A binder for this site on a STAS/SEC14 domain-containing protein from Actinomycetota faced a mixed chemical problem. Tryptophans and leucines, which favor burial, lay beside charged side chains and backbone groups that need water or a hydrogen-bonding partner. The starting point was a helical minibinder of 92 residues. All structures and effects of swaps described here were computed, not measured.

Target: MAQKLPESSGSVVGFHIPKIMEKSDYAELTPELESIVAEFGHVELLCDMRDFRWEKASAWGADLAFGKEFHGKITKMAIVGDSLPDEALAVLAKPFYAREVKYFSDPADAWDWLRADAG

Starting binder: GLVRRALDLFDRLLADVLAAEEGDPEAAERADASQEEIYALAREIARRSPSDYLYVVAEIRRRAGELGSPEHFPELASIYYEALREFRRRHQ

Backbone model:
Amino acid sequence: MAQKLPESSGSVVGFHIPKIMEKSDYAELTPELESIVAEFGHVELLCDMRDFRWEKASAWGADLAFGKEFHGKITKMAIVGDSLPDEALAVLAKPFYAREVKYFSDPADAWDWLRADAG
Amino acid sequence: GLVRRALDLFDRLLADVLAAEEGDPEAAERADASQEEIYALAREIARRSPSDYLYVVAEIRRRAGELGSPEHFPELASIYYEALREFRRRHQ
């Protein structure tokens, strides 16, 4: 299950992404991001994907809906992964979810980047 | 061979994903099962032939674009994530 990270504050929110992402995980993410967008007009998102391996195909519709809903609202998306292959990172770098996407091996650097312009 | 089987199964997977979005729970179950089989095929293809693996990944990306822009499907590439890690581990 995707879990909100305790380092989240203001317009910056982080989630731990489970090994197998399911449709119900988007039901956890969406209300949190909607609340932040309602208050701040935008959101900076950290995805801790160090445990992530794949997403169930039955979740792909929810994934697409999530990206379409938040594309113009997520200003920065940090992806944390310490063993992702370059080809996987290239796919995950697509600007579908966010205006700017960056990859980090160290979560501290990811939080610093997200907070630099969060206001 | 394995390439044709993987791509044929992926086409069925895409059809089942669309049916699942229209409310068919059996299609959702079929899609998840097909995904596991494709993942196993991709691992074997990656072990046998780097060029066939790269071809399958490129075709998967192109076909996934039928659900939307190719930029919108980073998770579909994750079907091959474990196979790619295994391939890199063995050919380092």
């Amino acid at each position: 299950m995707a879990q909100k990270l305790p380092e989240s504050s203001g317009s910056v929110v982080g989630f731990h992404i489970p090994k197998i992402m399911e449709k119900s995980d988007y039901a956890e993410l969406t209300p949190e991001l909607e609340s932040i967008v309602a208050e701040f007009g935008h959101v900076e998102l950290l995805c801790d994907m160090r445990d992530f391996r794949w997403e169930k195909a039955s979740a792909w519709g929810a994934d697409l809906a999530f990206g379409k809903e938040f594309h113009g609202k997520i200003t920065k998306m940090a992806i944390v992964g310490d063993s992702l292959p370059d080809e996987a990172l290239a796919v995950l770098a697509k600007p579908f979810y966010a205006r700017e996407v960056k990859y980090f091996s160290d979560p501290a650097d990811a939080w610093d980047w997200l907070r630099a312009d969060a206001g | 061979g394995l390439v044709r089987r993987a791509l044929d199964l992926f086409d069925r997977l895409l059809a089942d994903v669309l049916a699942a979005e229209e409310g068919d729970p059996e299609a959702a179950e079929r899609a998840d099962a097909s995904q596991e089989e494709i993942y196993a095929l991709a691992r074997e293809i990656a072990r046998r032939s780097p060029s066939d693996y790269l071809y399958v990944v490129a075709e998967i990306r192109r076909r996934a674009g039928e659900l939307g822009s190719p930029e919108h499907f980073p998770e579909l590439a994750s079907i091959y994530y474990e196979a790619l890690r295994e391939f890199r581990r063995r050919h380092q």

Each candidate was made from, and compared with, the best design so far, called the incumbent. Swapped residues always belong to the binder.

## Candidate 1

The first swaps were L13→F, E75→D and L84→F. L13, in helix 1, rested against target A57 and W60; loop residue E75 lay near target E55 and D63; and L84, in helix 4, touched target P85. The predicted effect was strongly negative. No reliable pose emerged, leaving the cause unclear.

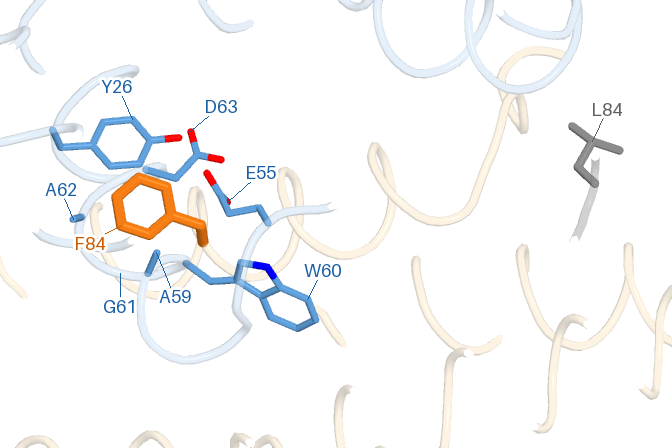
L84→F overlaid on the earlier pose near target E55, W60 and D63, with the old side chain gray, the new orange and the target blue. Dashes in these pictures mark polar contacts in a single prediction; a bond that most other predictions lack is treated as absent in the text.

## Candidate 2

E21→S shortened a helix 1 residue touching target G61, while E75→K reversed the charge near target E55 and D63. The pair was predicted to bind far worse. Although lysine looked complementary to those acids, the binder could not be placed with confidence.

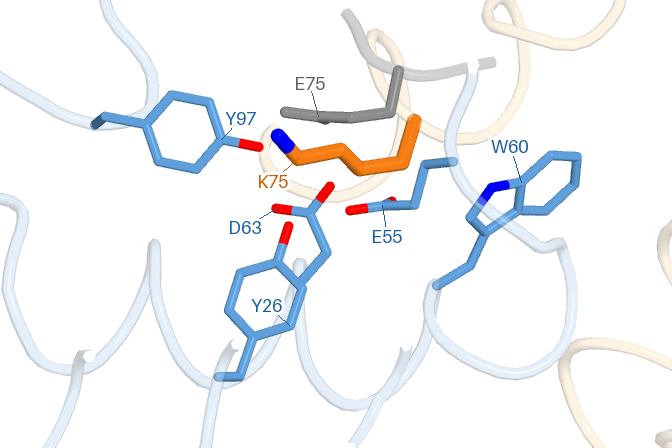
E75→K overlaid on the earlier pose near target E55, W60 and D63.

## Candidate 3

R61→V removed a helix 3 positive charge near target K94, and L76→F enlarged a loop residue with no steady partner. This was expected to hurt. F76 reached target W60, but binder V17 lost target A57 and binder Y81 lost target L84, perhaps outweighing the gains around the loop.

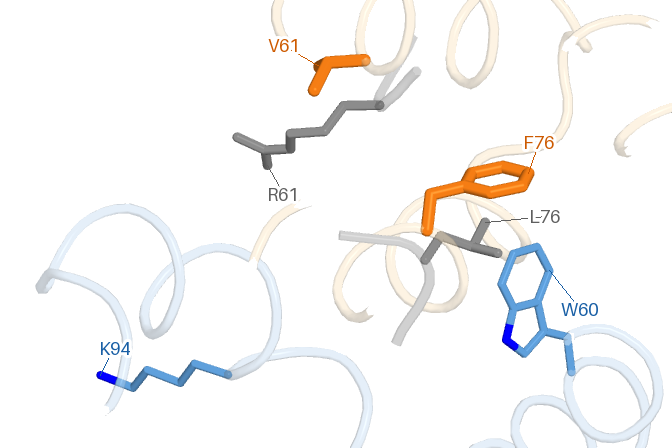
L76→F and R61→V with target W60 and K94.

## Candidate 4

L13→Q put a polar group where leucine met target A57 and W60, and E71→Q neutralized a loop residue touching target K94. The swaps were predicted to destabilize the complex. The pose was uncertain, though an amide would plausibly suit that nonpolar patch less well.

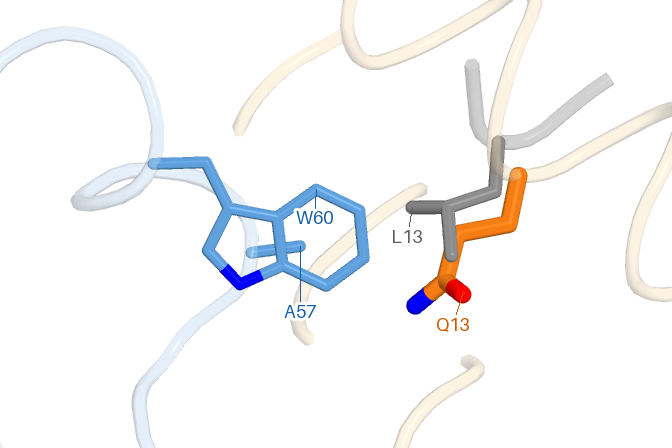
L13→Q with target A57 and W60.

## Candidate 5

Y81→R and E82→Q altered helix 4, where both old residues touched target R53 and the tyrosine also covered target L84, P85 and A88. Predicted binding was worse, with no dependable pose. Replacing a ring with a positive charge near target R53 may have contributed.

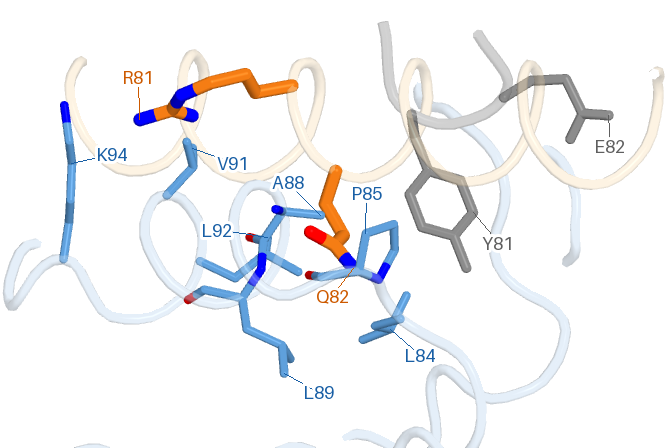
Y81→R and E82→Q overlaid on the earlier pose near target L84, P85 and A88.

## Candidate 6

Y39→F in helix 2 and S69→L in the loop changed residues without steady target contacts, while E82→D shortened one touching target R53. The predicted effect was positive, and this became the incumbent.

The binder shifted, F39 settled against target W54, and neither L69 nor D82 held a steady contact. Losing the hydroxyl may have suited the ring to a tryptophan neighbor, although no swap was tested alone.

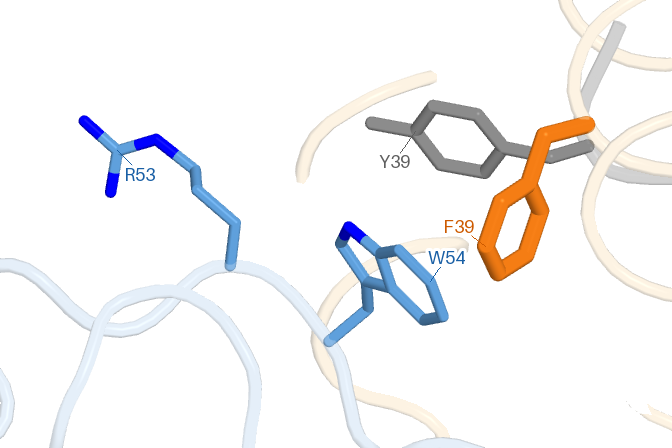
Y39→F with target R53 and W54.

## Candidate 7

Next came F10→L, E21→H and Q35→M. F10 and E21, in helix 1, touched target W60 and G61 respectively; Q35, in helix 2, hydrogen-bonded to the backbone of target E55 and A57. The trio was expected to hurt badly.

In a shifted pose, L10 lost its contact, H21 kept its own, and M35 lay against target A57 and W60. Methionine cannot reproduce glutamine's hydrogen bonds, a likely part of the cost.

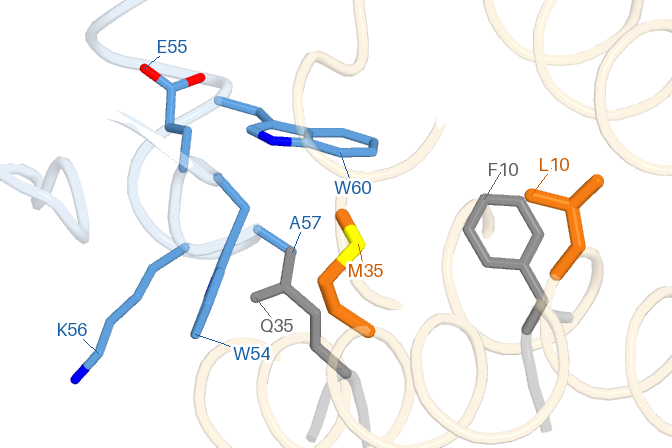
Q35→M and F10→L with target E55, A57 and W60.

## Candidate 8

In helix 2, A28→V enlarged a residue grazing target S58, and E36→D shortened one resting on target W54. The complex was predicted to be much less stable. V28 gained nothing, D36 lost its contact, and binder D32 lost a hydrogen bond to the target A57 backbone. The branched valine may have disturbed that neighborhood.

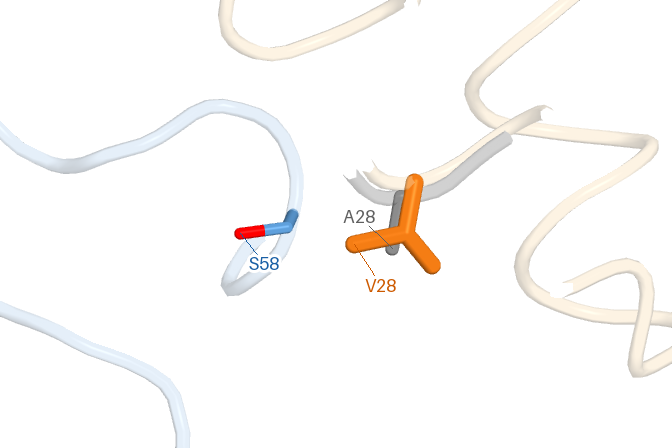
A28→V with target S58.

## Candidate 9

A28→D added charge beside target S58, while E75→A trimmed a side chain that now leaned on target W54. The predicted effect was neutral, so the incumbent stayed. D28 formed a salt bridge with target K23, and A75 only brushed target W60. Exposed salt bridges often add little, though the swaps might also have offset each other.

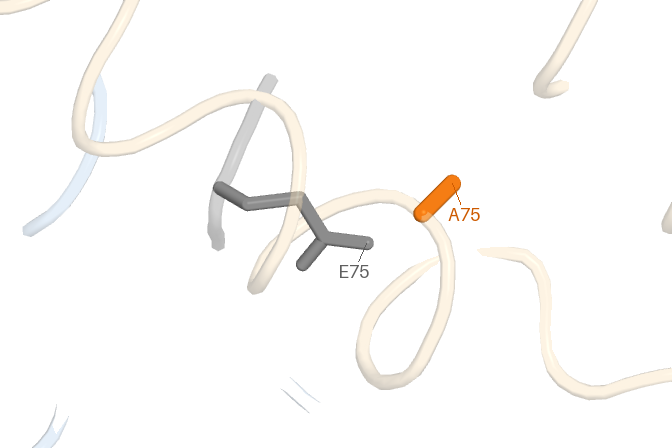
E75→A, with the old binder overlaid on the new pose.

## Candidate 10

L13→W and A31→L added bulk where leucine met target A57 and W60 and alanine skimmed target A57; E75→K changed the residue against target W54. This candidate was predicted to bind far worse and had no trustworthy pose. Crowding was one possible cause, as was the lysine shared with candidate 2.

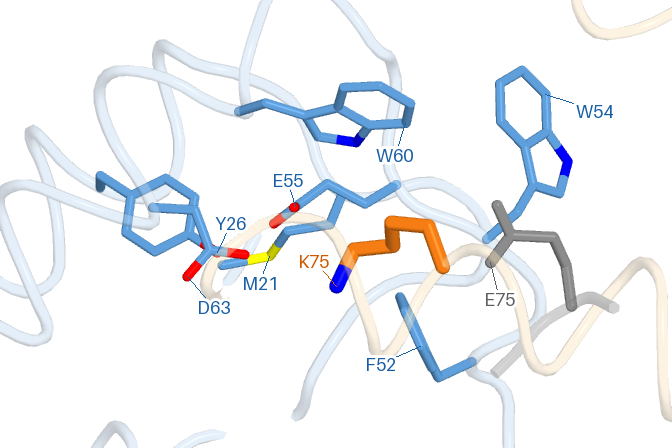
E75→K overlaid on the earlier pose near target W54, E55 and D63.

## Candidate 11

V17→H replaced a helix 1 contact with target A57 and W60, and A31→E replaced a light helix 2 contact with target A57. The predicted effect was sharply negative.

H17 and E31 hydrogen-bonded to the backbone of target A57 and S58 respectively, but binder D32 lost its bonds to both. The newcomers apparently displaced a better arrangement.

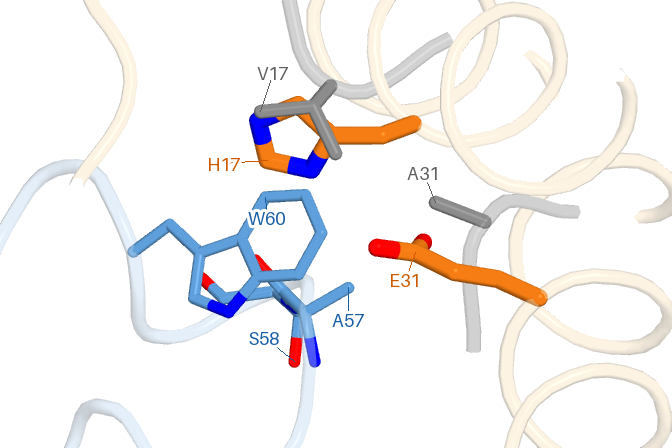
V17→H and A31→E with target A57, S58 and W60.

## Candidate 12

L13→A cut back the side chain covering target A57 and W60, and Q35→R replaced the amide bonded to the target backbone. Together they were predicted to destabilize the complex greatly. No pose was reliable, but alanine could have left a gap, and arginine cannot accept hydrogen bonds as glutamine does.

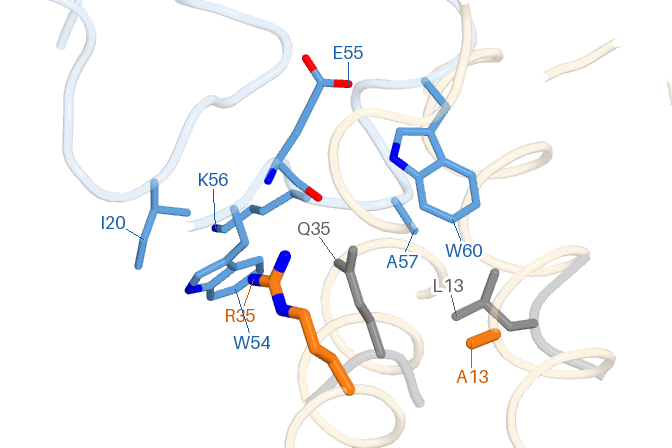
Q35→R and L13→A overlaid on the earlier pose near target E55, A57 and W60.

## Candidate 13

E21→D and E75→D shortened the acids touching target G61 and W54 respectively. The pair was predicted to bind better and was carried forward.

Both aspartates made only light contact, D21 with target G61 and D75 with target L92. Meanwhile binder P70 gained target F96, and binder F73 gained target D63 and L64, suggesting a better-seated loop. E75→D had also appeared in candidate 1, so a poor combination need not condemn each member.

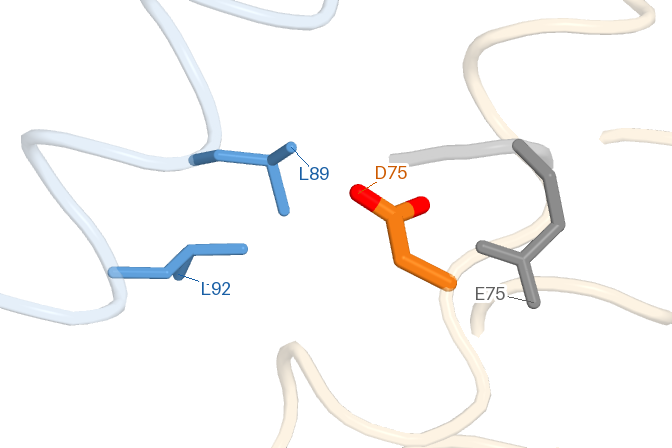
E75→D with target L89 and L92, the old binder overlaid on the new pose.

## Candidate 14

D32→N neutralized the helix 2 residue hydrogen-bonded to target A57 and S58, and P70→M replaced a loop proline lying against target L64 and F96. This was expected to hurt severely.

N32 kept the hydrogen bonds, but the binder shifted and M70 found no steady partner. Weaker bonds from a neutral amide, or the loss of proline's packing and rigidity, could have been responsible.

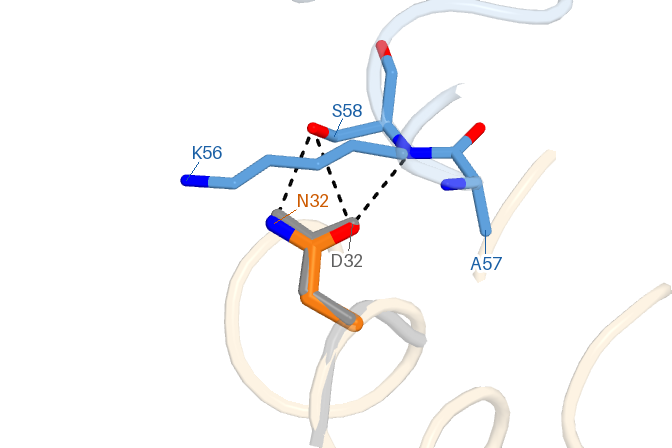
D32→N with target K56, A57 and S58.

## Candidate 15

P70→I and F73→L changed the loop, where proline touched target L64 and F96 and phenylalanine touched target W60, D63 and L64. The predicted effect was negative. The pose moved, I70 disengaged, and L73 merely grazed target L92. Shape seemed to matter here beyond simple hydrophobicity.

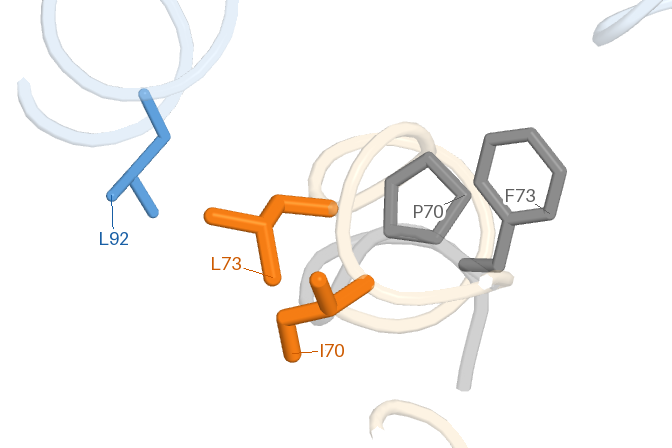
F73→L and P70→I with target L92, the old binder overlaid on the new pose.

## Candidate 16

R61→A and D75→A removed two charged side chains that only skimmed target L92. The result was predicted to bind worse. A75 met target W60 in a shifted pose, and binder F73 lost target D63. The old residues may have helped position the loop indirectly.

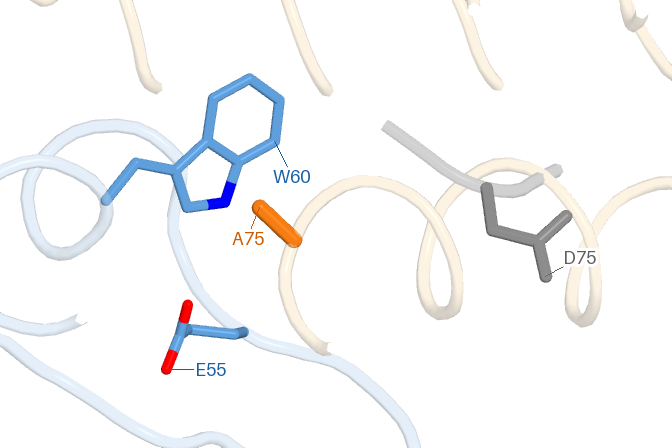
D75→A with target E55 and W60, the old binder overlaid on the new pose.

## Candidate 17

V17→I enlarged a contact with target A57 and W60, while E36→D shortened a residue now just brushing target W54. Predicted binding was essentially unchanged, and the incumbent remained. I17 kept only target A57 and D36 had no steady partner, but binder F10 regained target W60, possibly compensating.

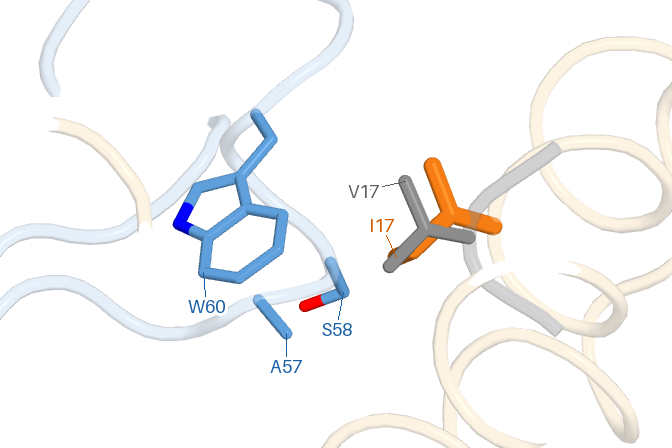
V17→I with target A57, S58 and W60.

## Candidate 18

I60→L and L67→Q changed two helix 3 residues with no consistent target contact. They were predicted to stabilize the complex, and both were kept. Neither new residue engaged the target, although binder F10 picked up target W60 and binder L76 reached target E55. The benefit was presumably indirect, and the contacts did not reveal its origin.

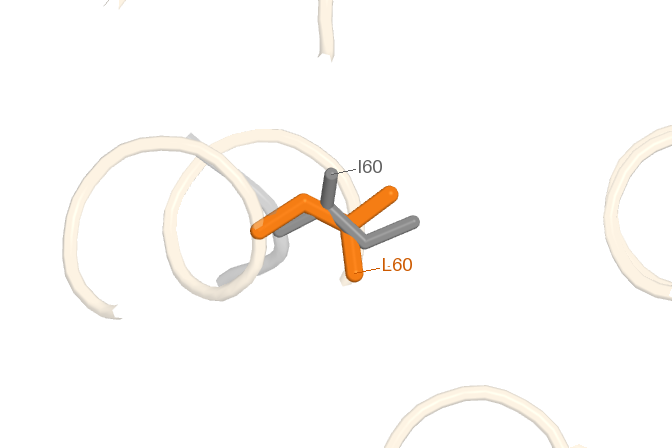
I60→L, with no target residue close enough to draw.

## Candidate 19

A28→E, beside target S58, came with A77→L and S78→Q in helix 4. A77 lightly touched target F52 and R53, while S78 lay against target R53 and W54, bonding backbone to backbone with the former. The predicted effect was strongly negative.

E28 formed a salt bridge with target K23 and L77 reached target W60. However, Q78 lacked the backbone bond and binder D32 lost its bond to target A57, suggesting that added bulk spoiled the close fit.

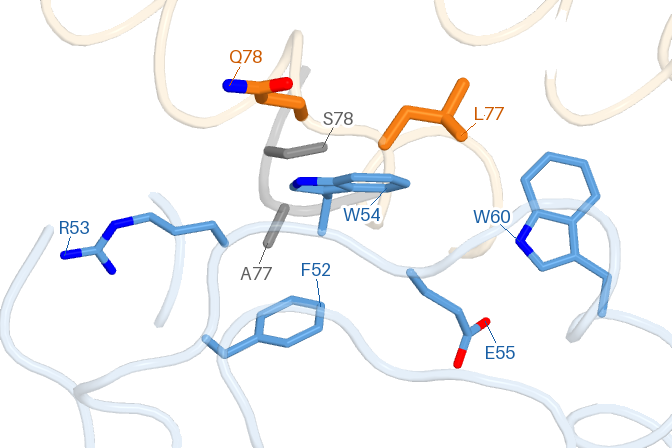
S78→Q and A77→L with target F52, R53, W54 and W60.

## What the predictions favor

Candidate 18 was the best overall, predicted to bind far better than the start, with a confidently modelled interface. It carried E21→D, Y39→F, I60→L, L67→Q, S69→L, E75→D and E82→D.

Final binder: GLVRRALDLFDRLLADVLAADEGDPEAAERADASQEEIFALAREIARRSPSDYLYVVAELRRRAGEQGLPEHFPDLASIYYDALREFRRRHQ

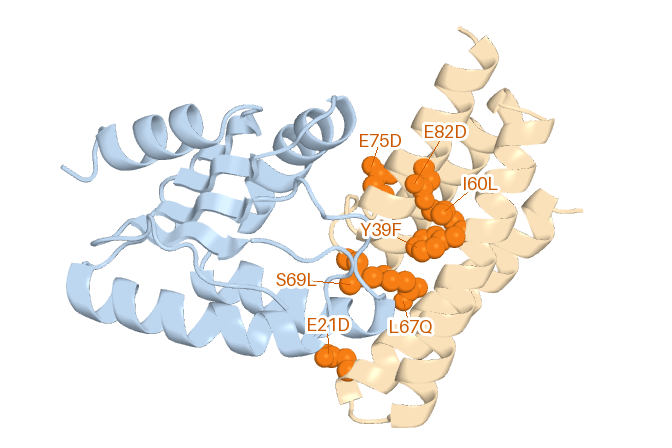
The final complex, with the target pale blue, the binder pale orange and changed side chains as orange spheres.

The predictions favor nonpolar cover for the target's tryptophans: binder F10, L13, V17, L69 and F73 around target W60, and binder F39 against target W54. Alongside, they favor precise polar partners, with binder Q35 and D32 bonding to the target backbone at E55, A57 and S58, and a small binder S78 bonding backbone to backbone with target R53.

In the binder's loop, the preferred shapes are rings: P70, H72 and F73 together cover target L64, L89, L92, F96 and Y97. Binder Y80, Y81 and L84 add packing around target P85.

Because swaps always came in groups, the warnings are tentative. The predictions argue against replacing binder L13, Q35 or P70, placing lysine at 75, or enlarging 77 and 78 together. They also disfavor new contacts that cost binder D32 its hydrogen bonds.